Mutating a minibinder against a Planctomycetota cell division inhibitor

The target is a cell division inhibitor from Planctomycetota, or possibly one domain of it.

Target sequence: MDEMTIERAPGGYRLQAECIVPRPLAEVFDFFSAAANLERITPPLVQFHVVTPQPIVMRQGLLIDYKLRIHGLPIKWQSEITAWEPQRRFVDEQRRGPYKFWRHEHLFEPCDGGTRVIDEVHYGVPGGRLIHWLAVGRDVRRIFAYRQAKLKELFA

Starting binder sequence: EEEEDEELSEEEREELRELIEEAFRDMEEVAKKYGFDFEPFREEAAEAARNPKNPDGYLRFFLGWFFRFLAAIQEKRR

Structure prediction before any mutation:
């Protein structure tokens, strides 16, 4: 069963999401190790695109540039991979982008039924609680719900 | 149970005011960090709030205004 919560946290909010993908850990992790695959699990209306030239070799310290659209507004985003632990975990953190901060931890665990994929995001919103209530909270929830649904579809 | 009136209580109005002020302070702080003058944006939002042609549309204005601020910040600092 898919679970997703967003709660207040120091400096902003914390999203926690979890789903089970019916495939072995290595297969699921390898999907995420190819940065271009992130485009496949992001809602089409976001127009998410990896700008950093291929090939991209995932490693701690890697900087990745993206383009996307939020409510029609083109946004440039740069992330750094701040932790890379093959077959287990990685973390990406915003270095340039629309958030005050964005730290996304990805965890992968074998389980009955396949692989448990866990997302934990700690983020801060310019404009604080009001802007989060009006738009950002819904947007973030929709993005991760789409991500979970698409992962299950791709690995069915 | 039907809701009586959608009119905001004094407590609800004050809370909304505080949230708006928080948003402005936070955005101004971000603007200062990047050497960006926030006052034109503040004045635009204040004018829109004083003369809403469509009350239901003010939130849509506010969101569009916010995203224009983000775009301006991104252009200013890189």
């Amino acid at each position: 069963m898919d679970e997703m919560t967003i709660e207040r946290a120091p400096g902003g909010y914390r999203l926690q999401a979890e789903c089970i993908v019916p495939r072995p850990l290595a297969e699921v992790f390898d999907f995420f190790s190819a940065a271009a695959n992130l485009e496949r699990i992001t809602p089409p209306l976001v127009q998410f695109h990896v700008v950093t030239p291929q090939p991209i070799v995932m490693r701690q310290g890697l900087l990745i540039d993206y383009k996307l659209r939020i409510h029609g507004l083109p946004i440039k985003w740069q992330s750094e991979i701040t932790a890379w632990e093959p077959q287990r975990r990685f973390v990406d953190e915003q270095r340039r982008g629309p958030y005050k901060f964005w730290r996304h931890e990805h965890l992968f665990e074998p389980c009955d039924g396949g692989t448990r994929v866990i997302d934990e995001v700690h983020y801060g919103v310019p404009g604080g609680r009001l802007i989060h209530w009006l738009a950002v909270g819904r947007d973030v929830r929709r993005i991760f719900a789409y991500r979970q649904a698409k992962l299950k579809e791709l690995f069915a | 149970e039907e809701e009586e009136d959608e009119e905001l209580s004094e407590e609800e109005r004050e809370e909304l005011r505080e949230l708006i002020e928080e948003a402005f302070r936070d955005m101004e702080e971000v603007a200062k960090k990047y050497g960006f003058d926030f006052e034109p944006f503040r004045e635009e939002a204040a004018e829109a709030a004083r003369n809403p042609k469509n009350p239901d549309g003010y939130l849509r204005f506010f969101l569009g205004w916010f995203f224009r601020f983000l775009a301006a910040i991104q252009e200013k600092r890189r």

All structures and binding outcomes here are computed predictions, with no affinity measurements behind them.

The first variant mutates the binder's phenylalanine 66 to glycine, and the predicted effect on binding is unfavorable. In the starting design, our first reference, this ring on helix 3 rests against target Pro126 and Ile131. Glycine has no side chain and only grazes Ile131. Binder Arg77 gains contacts with target Arg96 and Gly97, but these apparently cannot replace the lost nonpolar surface.

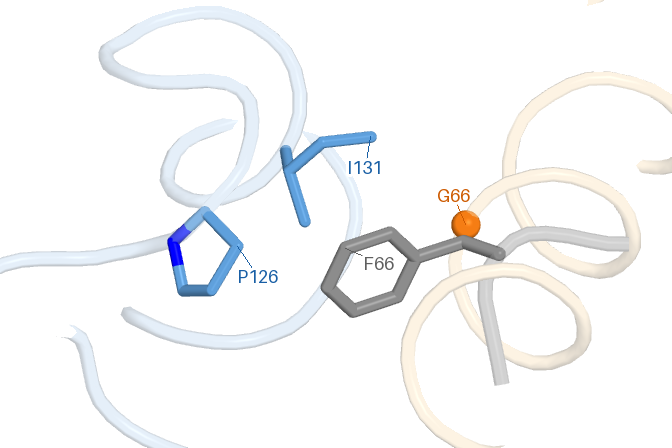
Phenylalanine 66 to glycine beside target Pro126 and Ile131, with the old side chain in gray, the new residue in orange and the target in blue. These views use one predicted model apiece and draw its polar contacts as dashes; the text follows the consensus of the predictions, so the two can differ.

For the binder carrying arginine 78 to lysine, predicted association is on par with the reference. The arginine, last in the chain, has no lasting contact with the target, and lysine only brushes target Arg96. Exchanging one positive residue for another at a loose end seems to matter little, and the reference stays.

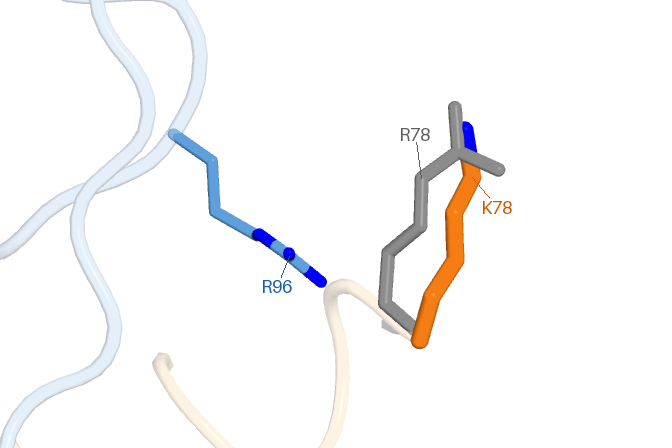
Arginine 78 to lysine, with target Arg96.

If the binder mutates glutamate 22 to threonine, its complex is expected to form less readily. From helix 1, the glutamate makes a salt bridge with target Arg129 and a hydrogen bond to that residue's backbone. Threonine is short and uncharged, so it probably cannot do both jobs, although the variant's placement is too uncertain to show its contacts.

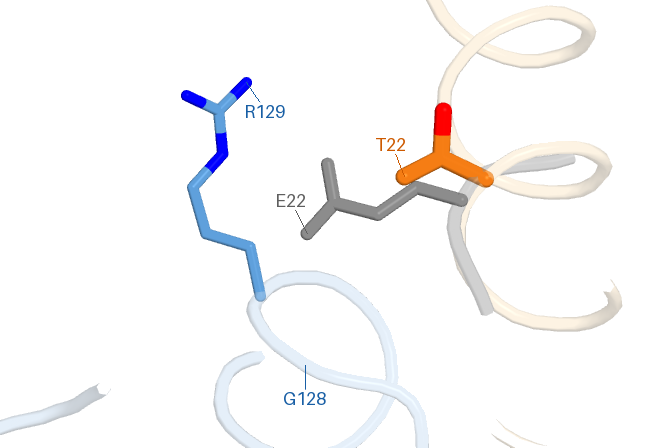
Glutamate 22 to threonine, with target Gly128 and Arg129.

Next comes valine 30 to isoleucine, and the computed call is favorable. The valine on helix 1 does not consistently reach the target, whereas isoleucine, one carbon larger, meets the nonpolar ring of target Pro126. That extra reach is the likely benefit. Binder Leu19 also gains contact with target Leu130, while binder Met27 draws back from target Gly127. This variant becomes the reference.

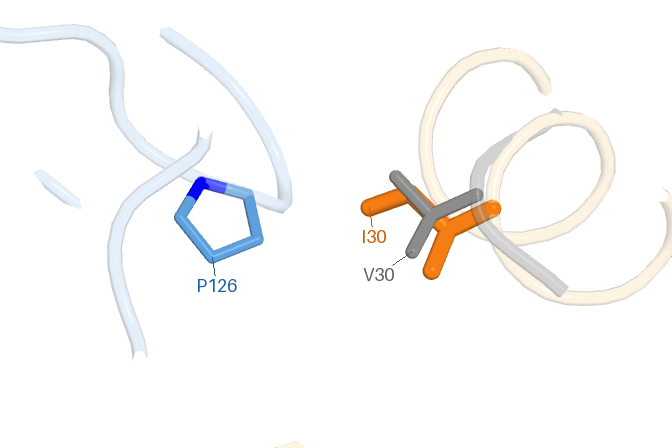
Valine 30 to isoleucine, with target Pro126.

With phenylalanine 66 to methionine, modelled association is disfavored relative to the reference. Methionine still touches target Ile131 but lets go of Pro126, and several neighboring contacts rearrange. Being hydrophobic is apparently not enough here, since a flexible chain covers less than a broad ring does.

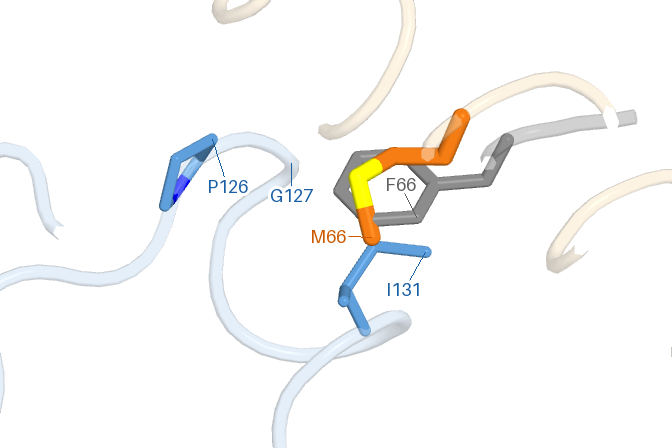
Phenylalanine 66 to methionine, with target Pro126, Gly127 and Ile131.

If the binder takes leucine 16 to phenylalanine, glutamate 22 to aspartate, alanine 23 to valine and phenylalanine 66 to leucine together, the complex is predicted to form far less readily. No reliable binding arrangement emerges. In the reference, Leu16 skims target Leu130, and Ala23 sits close against target Gly127 and Leu130. The variant enlarges both, shortens the acid that reaches target Arg129, and removes the ring at 66. Any of these could contribute, and we cannot separate them.

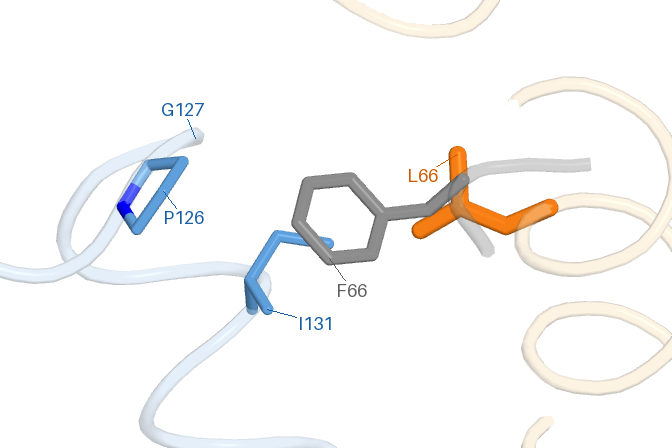
Phenylalanine 66 to leucine, with target Pro126, Gly127 and Ile131.

For leucine 19 to glutamate, the predicted effect on binding is strongly unfavorable. The leucine on helix 1 lies against target Arg129 and Leu130. Glutamate forms a salt bridge with Arg129, but it gives up Leu130, and binder Glu22 loses its own salt bridge and hydrogen bond to Arg129. The new acid seems to displace an existing partner while sacrificing a hydrophobic contact. Always ask what a new salt bridge replaces.

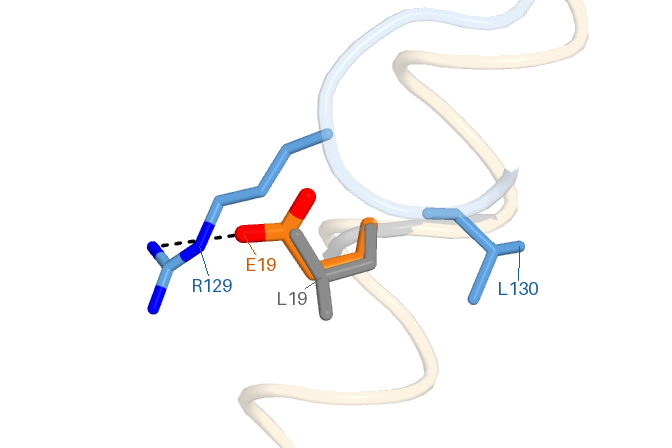
Leucine 19 to glutamate, with target Arg129 and Leu130.

For the binder carrying phenylalanine 62 to leucine, leucine 63 to glutamate, phenylalanine 66 to valine and phenylalanine 67 to serine, computed association is heavily disfavored relative to the reference. All four lie on helix 3. Position 62 keeps target Leu130 but loses Ile131, and position 63 trades target Leu134 and Ala135 for a salt bridge with Arg138. Position 66 loses target Pro126, and position 67 loses target His71. No single mutation can be blamed, but together they strip away much of a hydrophobic face, which the added charge pair seems unable to offset.

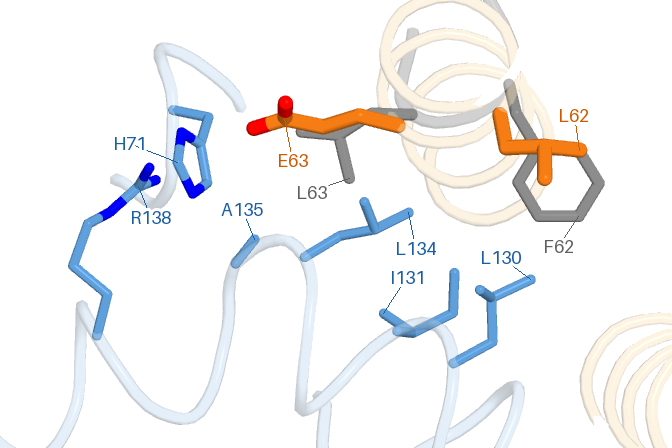
Leucine 63 to glutamate and phenylalanine 62 to leucine, with target His71, Leu130, Ile131, Leu134, Ala135 and Arg138.

If the binder mutates arginine 77 to glutamine, the complex is expected to form more readily. Both residues, in the tail after helix 3, hydrogen bond to the backbone of target Gly97, so the direct contact does not explain the gain. One possibility is that removing a positive charge eases repulsion near target Arg96. Elsewhere, binder Ile30 picks up target Lys100, while binder Ile20 and Leu63 lose some contact. This variant is the new reference.

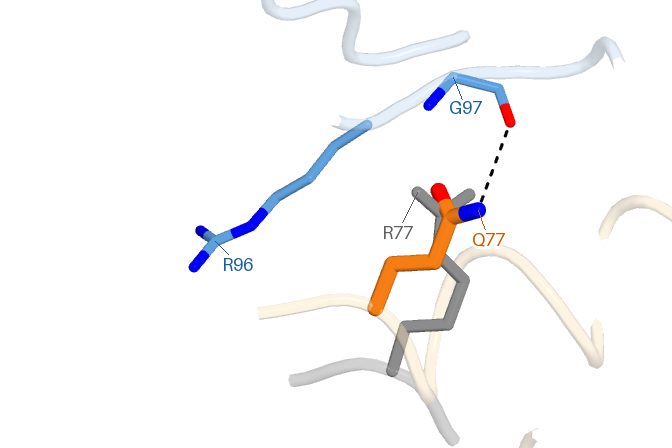
Arginine 77 to glutamine, with target Arg96 and Gly97.

Now combine glutamate 22 to glutamine, aspartate 26 to glutamine, phenylalanine 66 to isoleucine and glutamine 77 to arginine, and the computed call is strongly unfavorable. The variant has no dependable position on the target. In the reference, Asp26 makes a salt bridge with target Lys100 and a hydrogen bond to the backbone of target Gly127, much as Glu22 does with target Arg129. Neutralizing both acids plausibly hurts, but the ring at 66 and the previous gain at 77 disappear too, so the cause is unresolved.

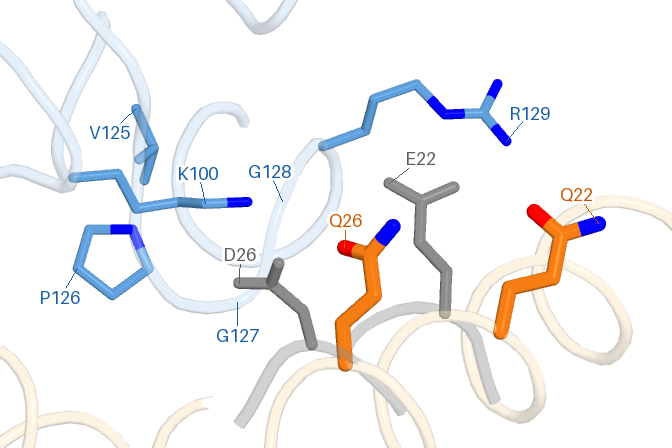
Aspartate 26 to glutamine and glutamate 22 to glutamine, laid onto the earlier design's pose, with target Lys100, Gly127 and Arg129 among the residues drawn.

With glutamine 74 to tyrosine, predicted association is disfavored relative to the reference. Near the end of helix 3, the glutamine touches Ile75 on a target strand and hydrogen bonds to the backbone of target Lys76. Tyrosine keeps the Ile75 contact but loses the bond, and binder Gln77 loses its bond to target Gly97 as well. An exposed stretch of backbone probably suits a compact amide better than a bulky ring.

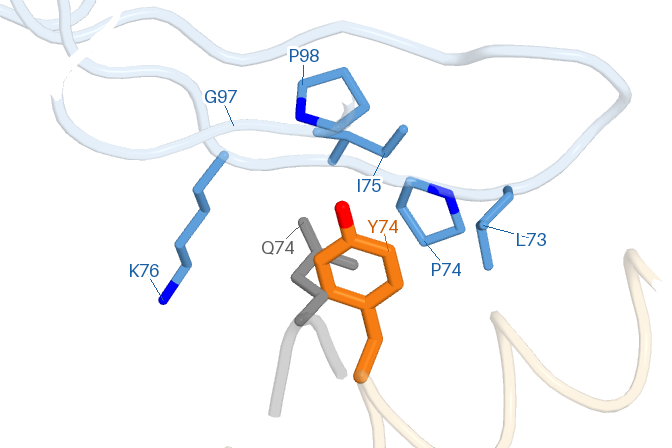
Glutamine 74 to tyrosine, with target Ile75, Lys76, Gly97 and their neighbors.

If the binder takes leucine 16 to isoleucine, methionine 27 to phenylalanine, phenylalanine 67 to leucine and glutamine 74 to asparagine, the complex is predicted to form more readily. Position 16 gives up its faint contact with target Leu130. Where Met27 only grazed target Gly127, Phe27 covers Pro126, Gly127 and Ile131. Leu67 retains target His71 and adds Leu73. Asn74 preserves the hydrogen bond to target Lys76 and adds a backbone hydrogen bond with target Arg96. Fuller nonpolar coverage and the extra bond could both help, though none of the mutations is tested alone. All four pass into the reference.

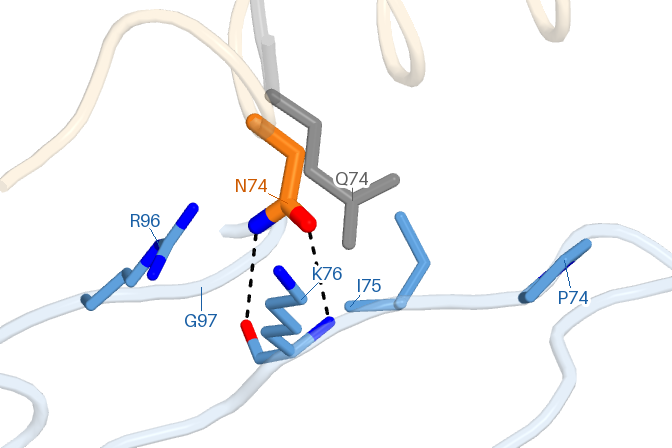
Glutamine 74 to asparagine, with target Pro74, Ile75, Lys76, Arg96 and Gly97.

For glutamate 1 to aspartate, glutamate 2 to leucine, glutamate 22 to methionine and alanine 23 to isoleucine together, the modelled effect on binding is strongly unfavorable. The first two positions stay clear of the target. Met22 abandons the salt bridge with target Arg129. Ile23 adds contact with target Ile131, yet binder Leu19 loses target Arg129, and binder Asp26 and Ile30 nestle less closely against target Lys100. The missing acid, extra bulk at 23, or both may unsettle helix 1.

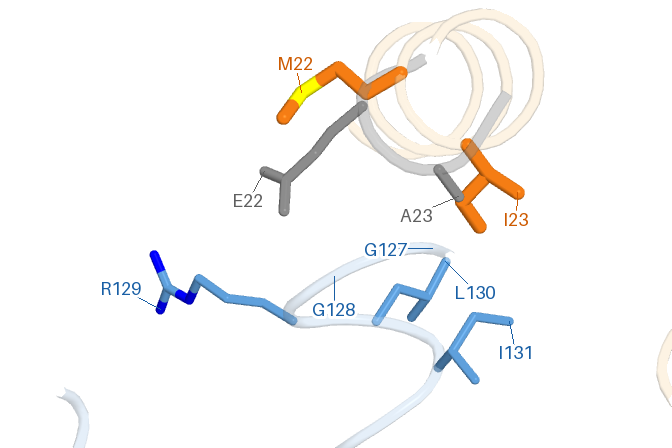
Alanine 23 to isoleucine and glutamate 22 to methionine, with target Gly127, Gly128, Arg129, Leu130 and Ile131.

For the binder carrying glutamate 1 to phenylalanine, expected association matches the reference. Neither residue engages the target from this end of the chain, so the ring presumably has nothing to bury itself against. The mutation is not kept.

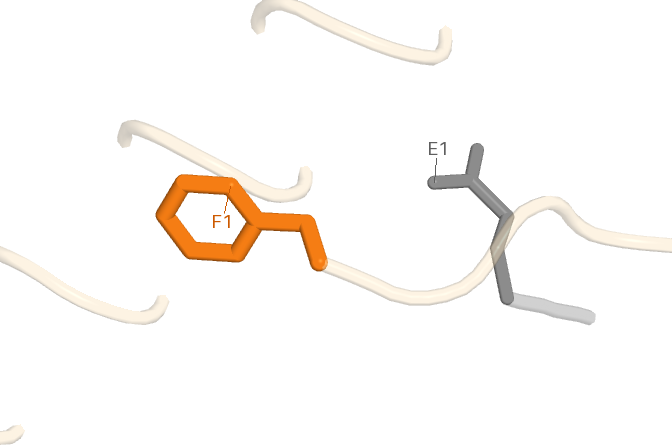
Glutamate 1 to phenylalanine, with the old binder laid onto the new pose and no target residue close enough to draw.

If the binder mutates phenylalanine 66 to tryptophan, the complex is predicted to form about as readily. Tryptophan keeps target Ile131, reaches Val136, and swaps the nonpolar contact with Pro126 for a hydrogen bond to its backbone. Set beside glycine and methionine, this suggests that the site favors a large aromatic able to engage both Pro126 and Ile131. Phenylalanine stays in the reference.

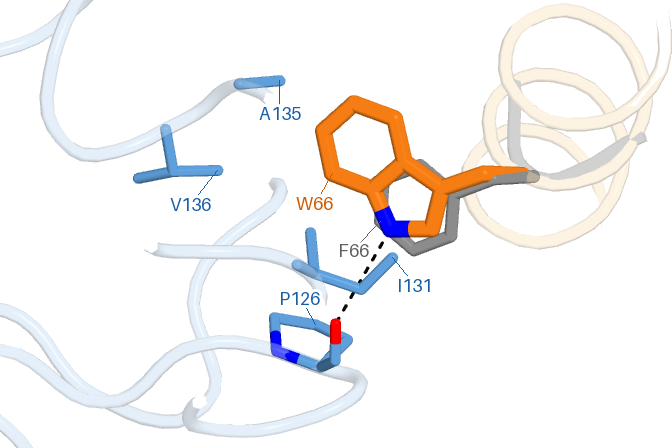
Phenylalanine 66 to tryptophan, with target Pro126, Ile131, Ala135 and Val136.

For isoleucine 20 to valine, the computed call is neutral. Both side chains only skim target Leu130 from helix 1, so removing a carbon probably costs little. The reference is unchanged.

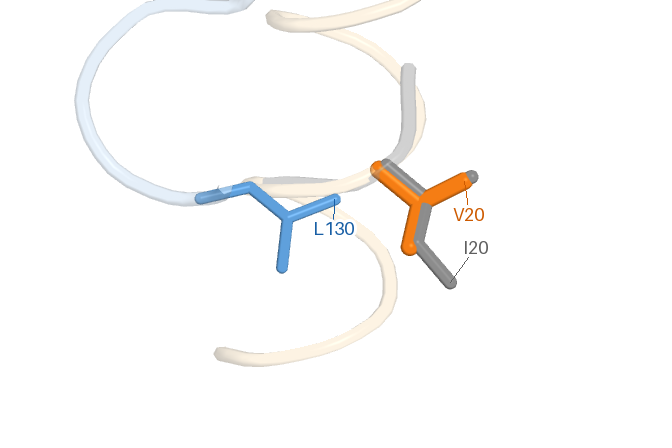
Isoleucine 20 to valine, with target Leu130.

With glutamate 75 to tryptophan, predicted association is disfavored relative to the reference. The glutamate on helix 3 lightly touches target Arg96, whereas tryptophan leans against target Lys76. Binder Leu70 moves from target Pro126 to Ile75. That shift, or the loss of a negative charge near two basic residues, may outweigh the new contact.

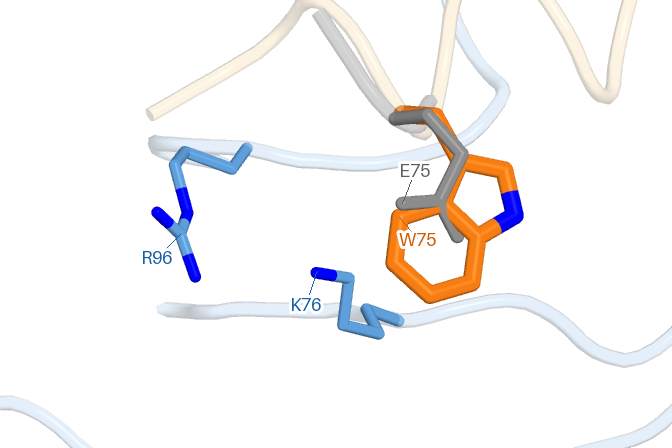
Glutamate 75 to tryptophan, with target Lys76 and Arg96.

The best design therefore carries valine 30 to isoleucine, arginine 77 to glutamine, leucine 16 to isoleucine, methionine 27 to phenylalanine, phenylalanine 67 to leucine and glutamine 74 to asparagine. It is predicted to bind far better than the starting design, and its interface is modelled with confidence.

Final binder sequence: EEEEDEELSEEEREEIRELIEEAFRDFEEIAKKYGFDFEPFREEAAEAARNPKNPDGYLRFFLGWFLRFLAAINEKQR

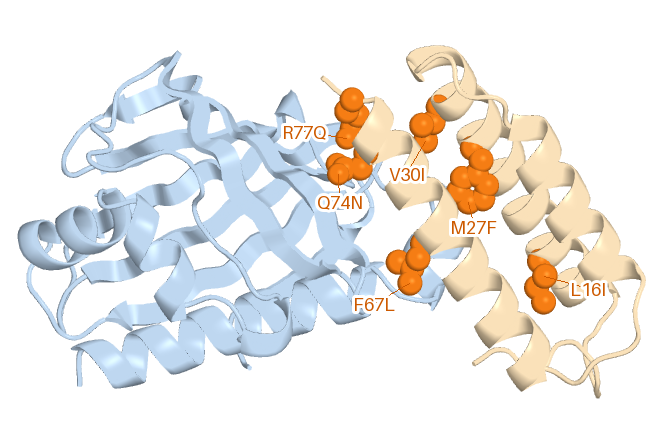
The whole final complex, with the target in pale blue, the binder in pale orange and side chains that differ from the start as orange spheres.

The predictions favor a broad hydrophobic face against target Pro126, Leu130, Ile131 and Leu134. The binder supplies it through Leu19, Ala23, Phe27 and Ile30 on helix 1 and Leu59, Phe62, Phe66 and Leu70 on helix 3, with Leu67 and Ala71 extending it to target Leu73. Position 66 does best with a large aromatic, and position 23 is probably safest kept small.

Around that face, the predictions favor acids at binder positions 22 and 26, facing target Arg129 and Lys100, and neutral amides at 74 and 77, bonding to the target backbone at Lys76 and Gly97. They argue against trading hydrophobic contacts for new salt bridges, removing the acid at 22, or placing bulky rings at 74 and 75.